User: A tyrosine stands out in one helix of my target, its aromatic ring flanked in sequence by a lysine and an aspartate. The target is a bacterial HTH luxR-type domain-containing protein, and I have a 63-residue minibinder to edit.

Target: MLVYLAALDSERERTKFEQVYLTYRQVMFYTANSILHDPQLAEDAVHQAFLRILDHMQNIGEVECPQTKSFVVIIVRNISINLYNSRKKKAVVSFDELENWTADTAAVPVDEVESREGYMHLMDLIDRLPEGYRSVLMLKYDNGFSTGEIASMLNLSEENVKKRLQRAKKKLEQELLTEEVNI

Starting binder: GPFRVLMRALGRAREAGFTDRQLLRLDIEGVLMILRGDPDEPDDYDALSSAFDALFDEIAANQ

Predicted structure:
Amino acid sequence: MLVYLAALDSERERTKFEQVYLTYRQVMFYTANSILHDPQLAEDAVHQAFLRILDHMQNIGEVECPQTKSFVVIIVRNISINLYNSRKKKAVVSFDELENWTADTAAVPVDEVESREGYMHLMDLIDRLPEGYRSVLMLKYDNGFSTGEIASMLNLSEENVKKRLQRAKKKLEQELLTEEVNI
Amino acid sequence: GPFRVLMRALGRAREAGFTDRQLLRLDIEGVLMILRGDPDEPDDYDALSSAFDALFDEIAANQ
């Protein structure tokens, strides 16, 4: 923690970052290790995630809220997937493994947030989407980040973020229209 | 973000006595309205809220 605090110029930011760290470090490690199955590599993933969070402290309003939880979990998850892929060269993490893993750790997804009156049906539909689609949709439309900011957070080009958003929107739209017909 | 603006509109519709079917309609159409917007355009939450209010009124009229 001390190394991260040295990167911040204001006492307010240091206090805010300390709260983020204490609140989320354990769930971030659990998320990382559930992907990596290697505690040392999972700690490296958590460290890289906090470095990314330092660069985006202005995007964090309240520390203990669904948006912040989603933000930190998405960051550490994507870093963990990249580390997993880089370590092996053999098995690429399949969409099925990611999807199943995400469902098994549902305590982290935004739809597990208490008292989400007003769009519970939307959250149910989003839960049925692959993790990569759900992540960009939530960052864009729940958290309110720009495509450039999402690209920086996920270490993707802005073009790749836009393409992923387009695919995710199309998939969610298909699910919504299917639900409307069946109702 | 935009989903949160929709959530507030859905809350108002629930307080106004919308049936479950009307709430579902507002939810689906509200999400589609958000998704069909230009992701490169800056968010205008006042314009979005006004658009949801118009959708709310349309659904209440049962037209």
């Amino acid at each position: 923690m001390l190394v991260y605090l040295a990167a911040l110029d204001s006492e307010r930011e240091r206090t805010k970052f300390e709260q983020v760290y204490l609140t989320y470090r354990q769930v971030m490690f659990y998320t990382a290790n559930s992907i990596l199955h290697d505690p040392q590599l999972a700690e490296d993933a958590v460290h890289q995630a906090f470095l990314r969070i330092l660069d985006h402290m202005q995007n964090i309003g309240e520390v203990e809220c669904p948006q912040t939880k989603s933000f930190v979990v998405i960051i550490v998850r994507n870093i963990s997937i990249n580390l997993y892929n880089s370590r092996k060269k053999k098995a690429v993490v399949s969409f099925d493994e990611l999807e199943n893993w995400t469902a098994d750790t549902a305590a982290v997804p935004v739809d597990e947030v208490e008292s989400r009156e007003g769009y519970m049906h939307l959250m149910d539909l989003i839960d049925r989407l692959p993790e990569g689609y759900r992540s960009v949709l939530m960052l864009k439309y729940d958290n309110g980040f720009s495509t450039g900011e999402i690209a920086s957070m996920l270490n993707l080009s802005e073009e790749n973020v836009k393409k992923r958003l387009q695919r995710a929107k199309k998939k969610l739209e298909q699910e919504l229209l299917t639900e409307e017909v069946n109702i | 973000g935009p989903f949160r603006v929709l959530m507030r509109a859905l809350g108002r519709a629930r307080e106004a006595g919308f049936t479950d079917r009307q709430l579902l309609r507002l939810d689906i159409e509200g999400v589609l309205m958000i998704l069909r917007g230009d992701p490169d355009e800056p968010d205008d939450y006042d314009a979005l809220s006004s658009a949801f209010d118009a959708l709310f009124d349309e659904i209440a009229a049962n037209q």

Advisor: That tyrosine is the target's Y141. All structures and binding outcomes here are computed, not measured. Each round is compared with the template, the best design so far, which begins as your starting binder.

User: I need a binder at least as good as the template. Does R25N clear that bar?

Advisor: No, it is predicted to fall short. Asparagine removes a positive charge from the binder's second helix, but neither version docks reliably, so contacts cannot explain the drop.

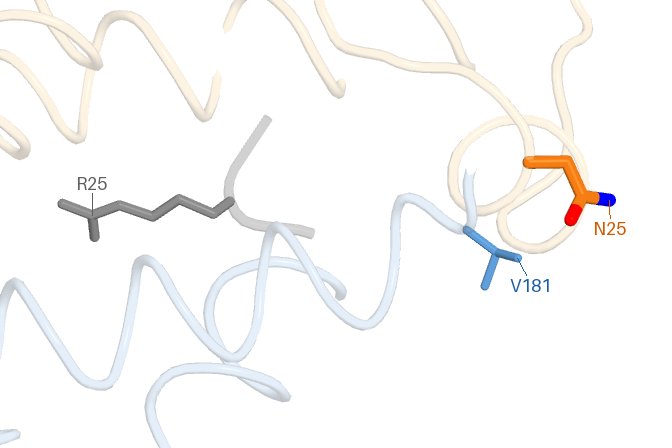
R25N near target V181, with the old binder overlaid on the new pose, the old side chain gray, the new one orange and target residues blue. Each close-up shows one of several predicted models, with close polar atoms joined by dashes; a bond that most other predictions lack is treated as absent in the text.

User: Briefly: L35Q and binding?

Advisor: Impairs it, by prediction. A hydrophobic side chain in the second helix turns polar, and the binder's placement remains uncertain.

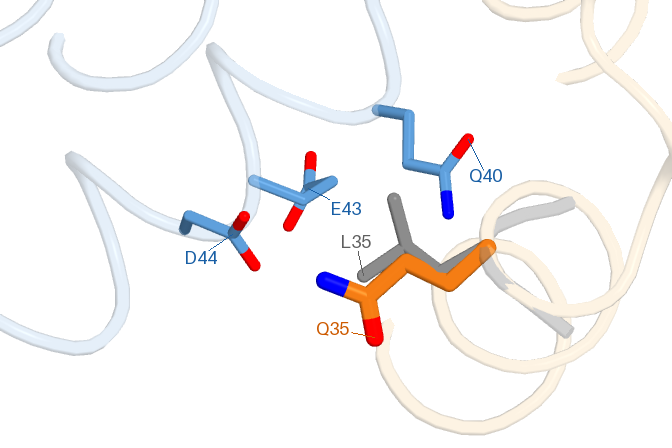
L35Q near target Q40, E43 and D44, with the old binder overlaid on the new pose.

User: True or false: L35R makes it a weaker binder.

Advisor: True, it is predicted to weaken, again without a dependable pose. Both polar replacements lose to leucine, suggesting this position prefers a hydrophobic side chain.

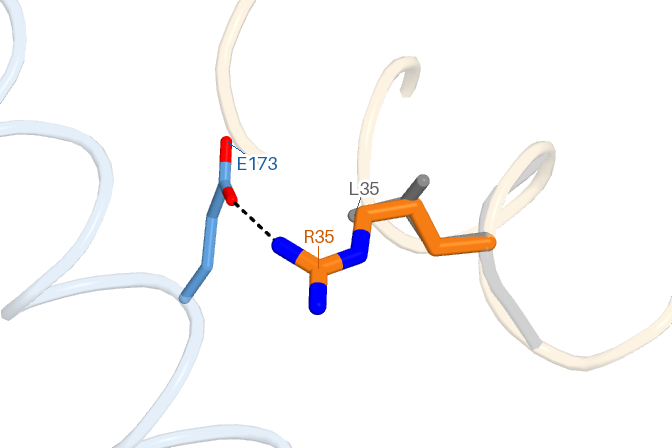
L35R near target E173, with the old binder overlaid on the new pose.

User: Would L24R be expected to raise or lower binding?

Advisor: Raise it, most likely. The binder now settles into a credible pose, where this second-helix arginine forms a salt bridge with target E179 and rests against I183. A long, positive side chain plausibly suits that acidic stretch better than leucine. L24R enters the template.

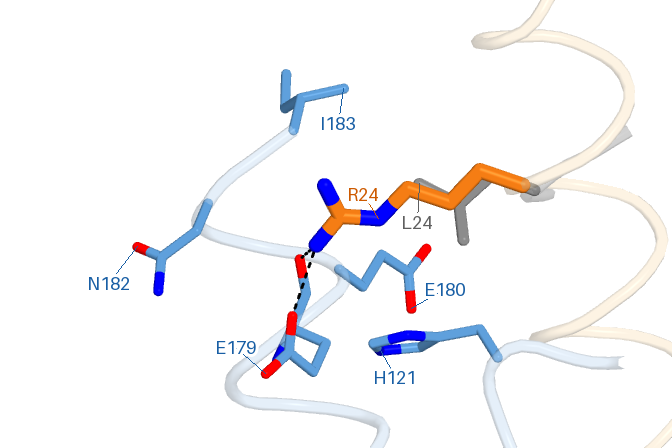
L24R with target H121, E179, E180 and I183.

User: Does F3W at least match the new template?

Advisor: No, it is predicted to fall far short. F3, in the binder's first helix, nestles among target L122, M123, I126, Y141 and D142, with a backbone-to-backbone hydrogen bond to Y141. With tryptophan, the reliable pose disappears. The larger ring may not fit this mostly hydrophobic pocket.

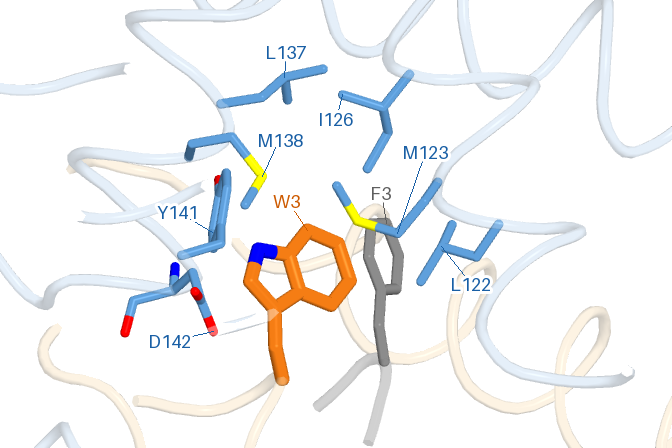
F3W with target L122, M123, I126, Y141 and D142.

User: What does N62A do to binding?

Advisor: Improves it, in the prediction. Neither residue keeps steady contact with the target from this spot in the third helix, and binder F3 loses its contact with target M123, so the interface doesn't explain the gain. Alanine may simply favor the helix. N62A is kept.

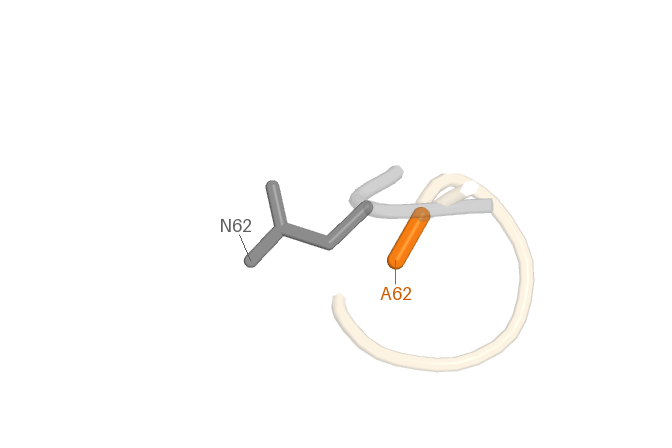
N62A, with no target residue close enough to draw.

User: True or false: R4S weakens binding.

Advisor: True, and the predicted loss is large. R4, in the binder's first helix, lies against target Q67 and D142 and forms a salt bridge with the latter. Serine has neither the reach nor the charge, which may be why the variant has no trustworthy pose.

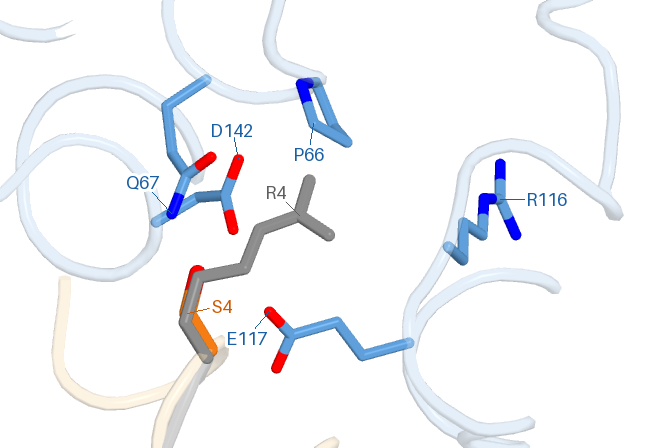
R4S near target P66, Q67 and D142, with the variant overlaid on the earlier pose.

User: Should D27L together with V31T raise or lower binding?

Advisor: Raise it, most likely. Both sit in the second helix. Leucine meets target H121 as aspartate did, while threonine keeps valine's contact with target L176 but loses L122. Elsewhere, binder R4 leaves target Q67, gaining a salt bridge with E114 and a hydrogen bond and packing with Y119. Shedding a negative charge near an acidic surface could help, but neither edit can be credited alone. Both join the template.

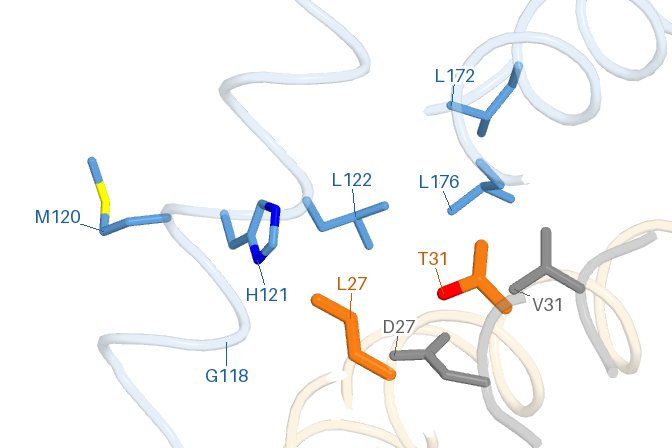
D27L and V31T with target H121, L122 and L176.

User: Does R4T with M7S meet the template's standard?

Advisor: No, the pair is predicted to fall below it. Threonine gives up R4's salt bridges to target E114 and D142 and its hydrogen bond to Y119, only brushing Q67 and D142. Binder M7 lay along target E114, G118 and Y119 and bonded backbone to backbone with S115; serine holds no lasting contact. Binder L10 also leaves S115. Both short side chains probably lack reach, though their shares of the loss are unknown.

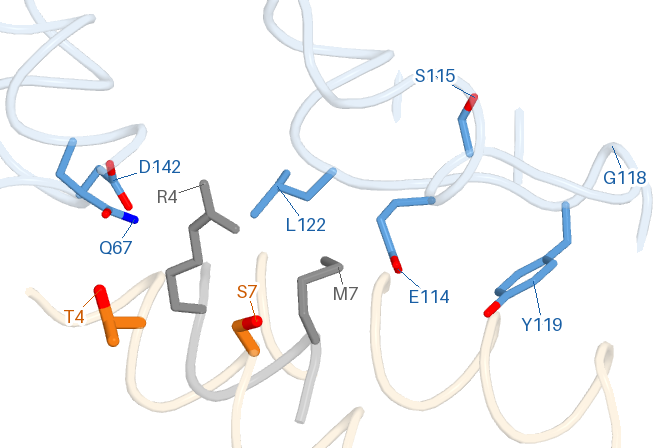
R4T and M7S with target Q67, E114, S115, Y119 and D142.

User: In short, E15R and binding?

Advisor: No real effect is predicted. This first-helix glutamate has no steady partner, and arginine just grazes target V113, while binder L10 loses target S115. The position seems peripheral, and the template stays.

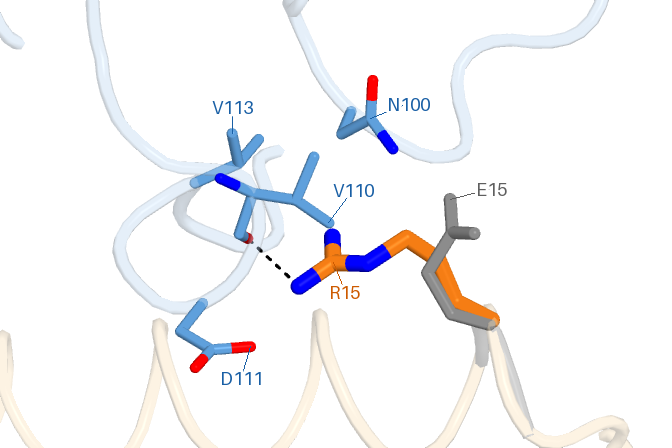
E15R near target V110, D111 and V113, with the old binder overlaid on the new pose.

User: True or false: E29S with I34A makes a weaker binder.

Advisor: True, it is modelled as weaker. In the second helix, serine removes a negative charge close to target E180 but gains no partner. Alanine scarcely reaches target Y141, which I34 leaned against, and binder R24 loses target I183. Lost packing may outweigh any relief from repulsion, but the edits aren't separated here.

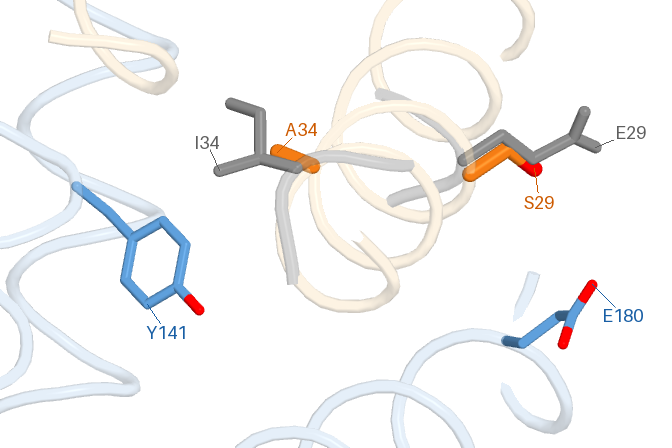
E29S and I34A with target E180 and Y141.

User: Would R12N move binding up or down?

Advisor: Neither; it would likely leave binding unchanged. R12, in the first helix, has no stable target contact, and asparagine only skims target V113. Binder R4 gains target P66 and Q67, and binder R14 pairs with target E117, without a net benefit. The template stands.

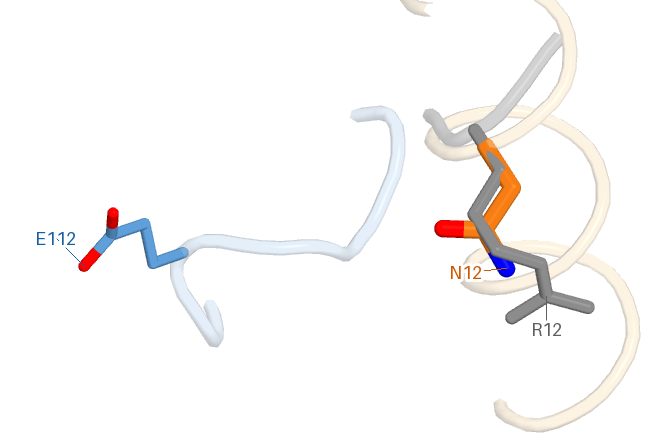
R12N near target E112.

User: Is E29R at least as good as the template?

Advisor: Yes, and it is predicted to surpass it. Glutamate put a like charge beside target E180, whereas arginine forms a salt bridge there. Binder M7 also gains contact with target L122. Turning repulsion into attraction is the likely reason, and E29R is carried forward.

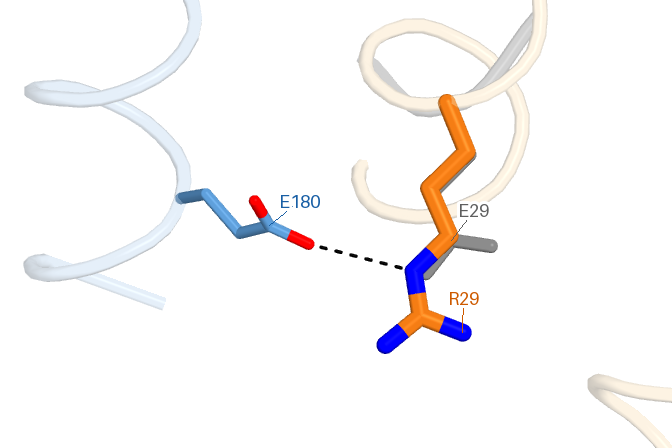
E29R with target E180.

User: Briefly: R8N and binding?

Advisor: Impairs it, as computed. From the first helix, R8 rests on target V113 and forms a salt bridge with E114; the shorter, neutral asparagine does neither. Binder M7 loses its backbone bond to target S115 and its contact with L122, and binder L10 also leaves S115. R8 may therefore help hold this helix against the target's loop.

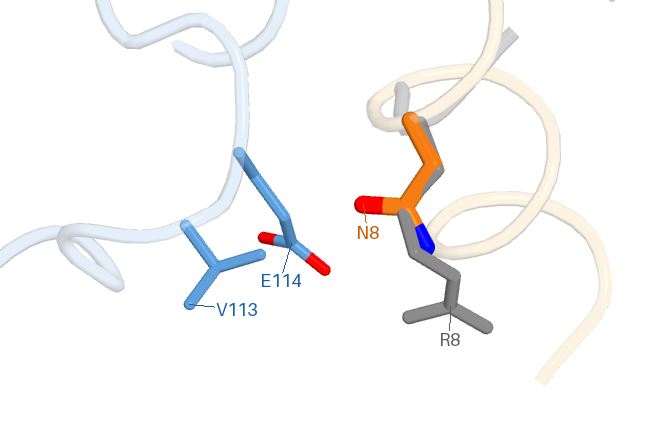
R8N with target V113 and E114.

User: True or false: I28T weakens the binder.

Advisor: True, according to the prediction. I28, in the second helix, spans target L176, E179, E180 and I183, while threonine retains only L176 and E180. Binder R8 and R24 gain packing with target E114 and H121 respectively, but binder M7 loses target L122. The smaller, polar side chain probably covers this patch less well.

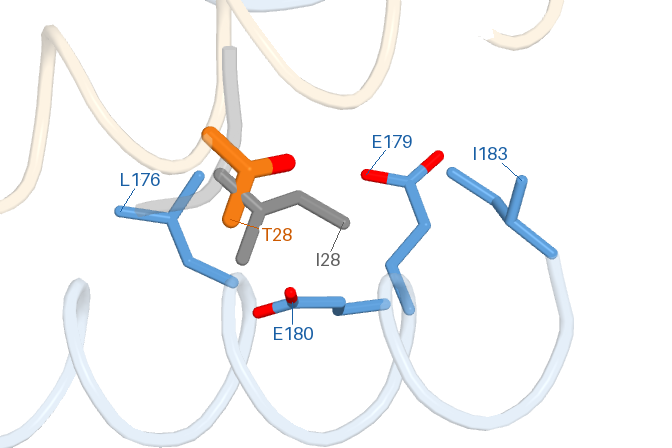
I28T with target L176, E179, E180 and I183.

User: Would you expect F3Q to raise or lower binding?

Advisor: Lower it, most likely by a lot. Phenylalanine sits among target L122, I126, Y141 and D142, and with glutamine the binder no longer docks convincingly. Since tryptophan also fared badly, the pocket seems to need both hydrophobic character and a particular size.

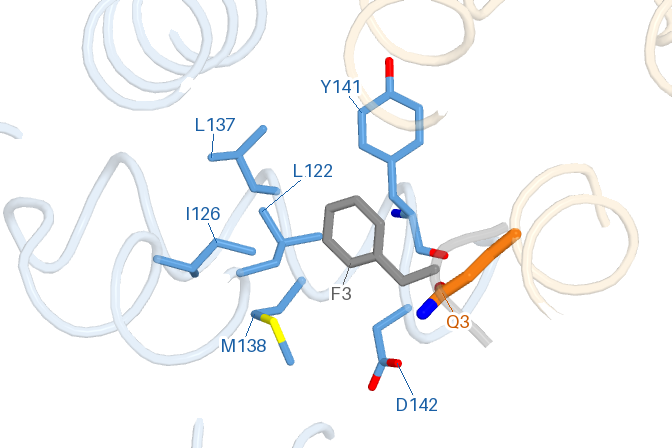
F3Q with target L122, I126, Y141 and D142.

User: Does R25P hold up against the template?

Advisor: No, it is predicted to fall short. R25 lies against target I183, which proline hardly reaches, and binder R21 loses that contact too. Proline may distort the second helix, but asparagine also did worse here earlier, so arginine's length or charge may matter in itself.

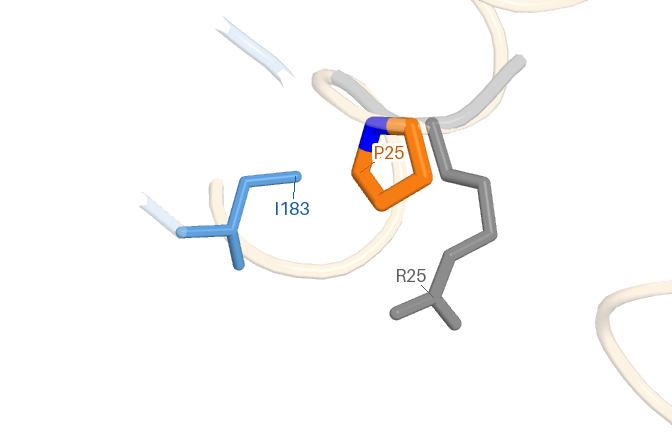
R25P with target I183.

User: And the effect of R14E with E15R on binding?

Advisor: Essentially none is predicted. In the first helix, E14 replaces a salt bridge to target E117 with a like-charge approach, but touches and hydrogen-bonds to S115. R15, unlike the unpartnered glutamate, meets target V110 and bonds to its backbone. Binder F3 gains target M138 and binder R8 pairs with target E112, while binder L10 loses S115. Gains and losses may cancel, and the template is unchanged.

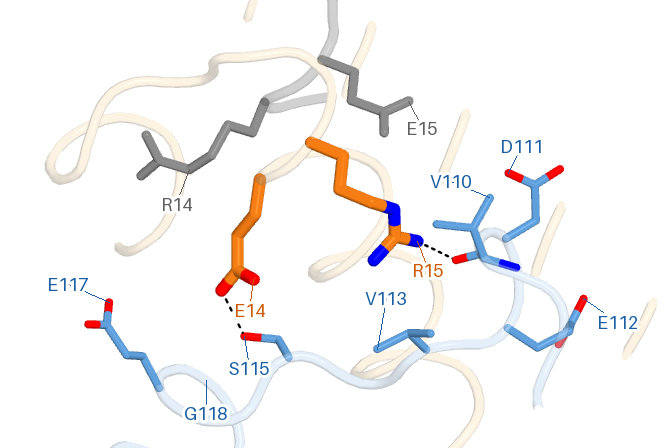
R14E and E15R with target V110, S115 and E117.

User: Which design comes out best overall?

Advisor: The one carrying L24R, D27L, E29R, V31T and N62A. It is predicted to bind far better than the start, with a confidently modelled interface.

Final binder: GPFRVLMRALGRAREAGFTDRQLRRLLIRGTLMILRGDPDEPDDYDALSSAFDALFDEIAAAQ

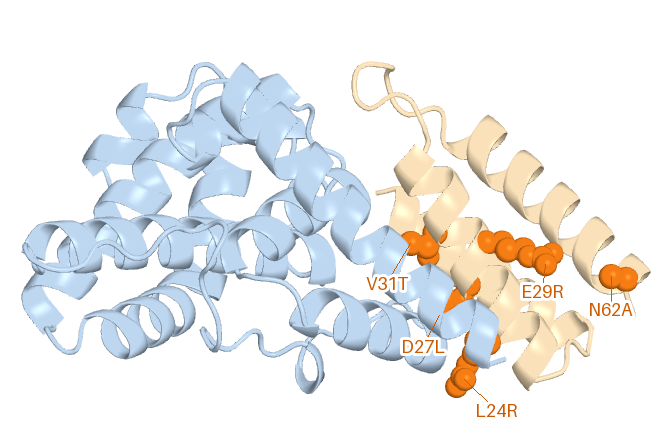
The whole final complex, with the target pale blue, the binder pale orange and side chains that differ from the start as orange spheres.

User: So what does this target want from a binder?

Advisor: The predictions favor hydrophobic anchors bordered by positive charges. On the binder's first helix, they favor phenylalanine at position 3, beside target L122, I126 and Y141, and arginines at 4 and 8, reaching target D142 and E114. M7 adds packing, though it was never changed alone.

On the second helix, they favor isoleucine at 28 against target L176 and I183, and arginine at 29 opposite target E180. Arginines at 24 and 25 lie against target I183, although the early salt bridge from 24 to E179 is absent from the final model. Hydrophobic I34 and L35 cover target Y141, and L27 and T31 are supported only as a pair. Binder positions 12 and 15 look tolerant.

The predictions argue against a bulkier or polar residue at binder position 3, short neutral ones at 4 and 8, proline at 25, polar replacements at 28 or 35, and a negative charge facing target E180.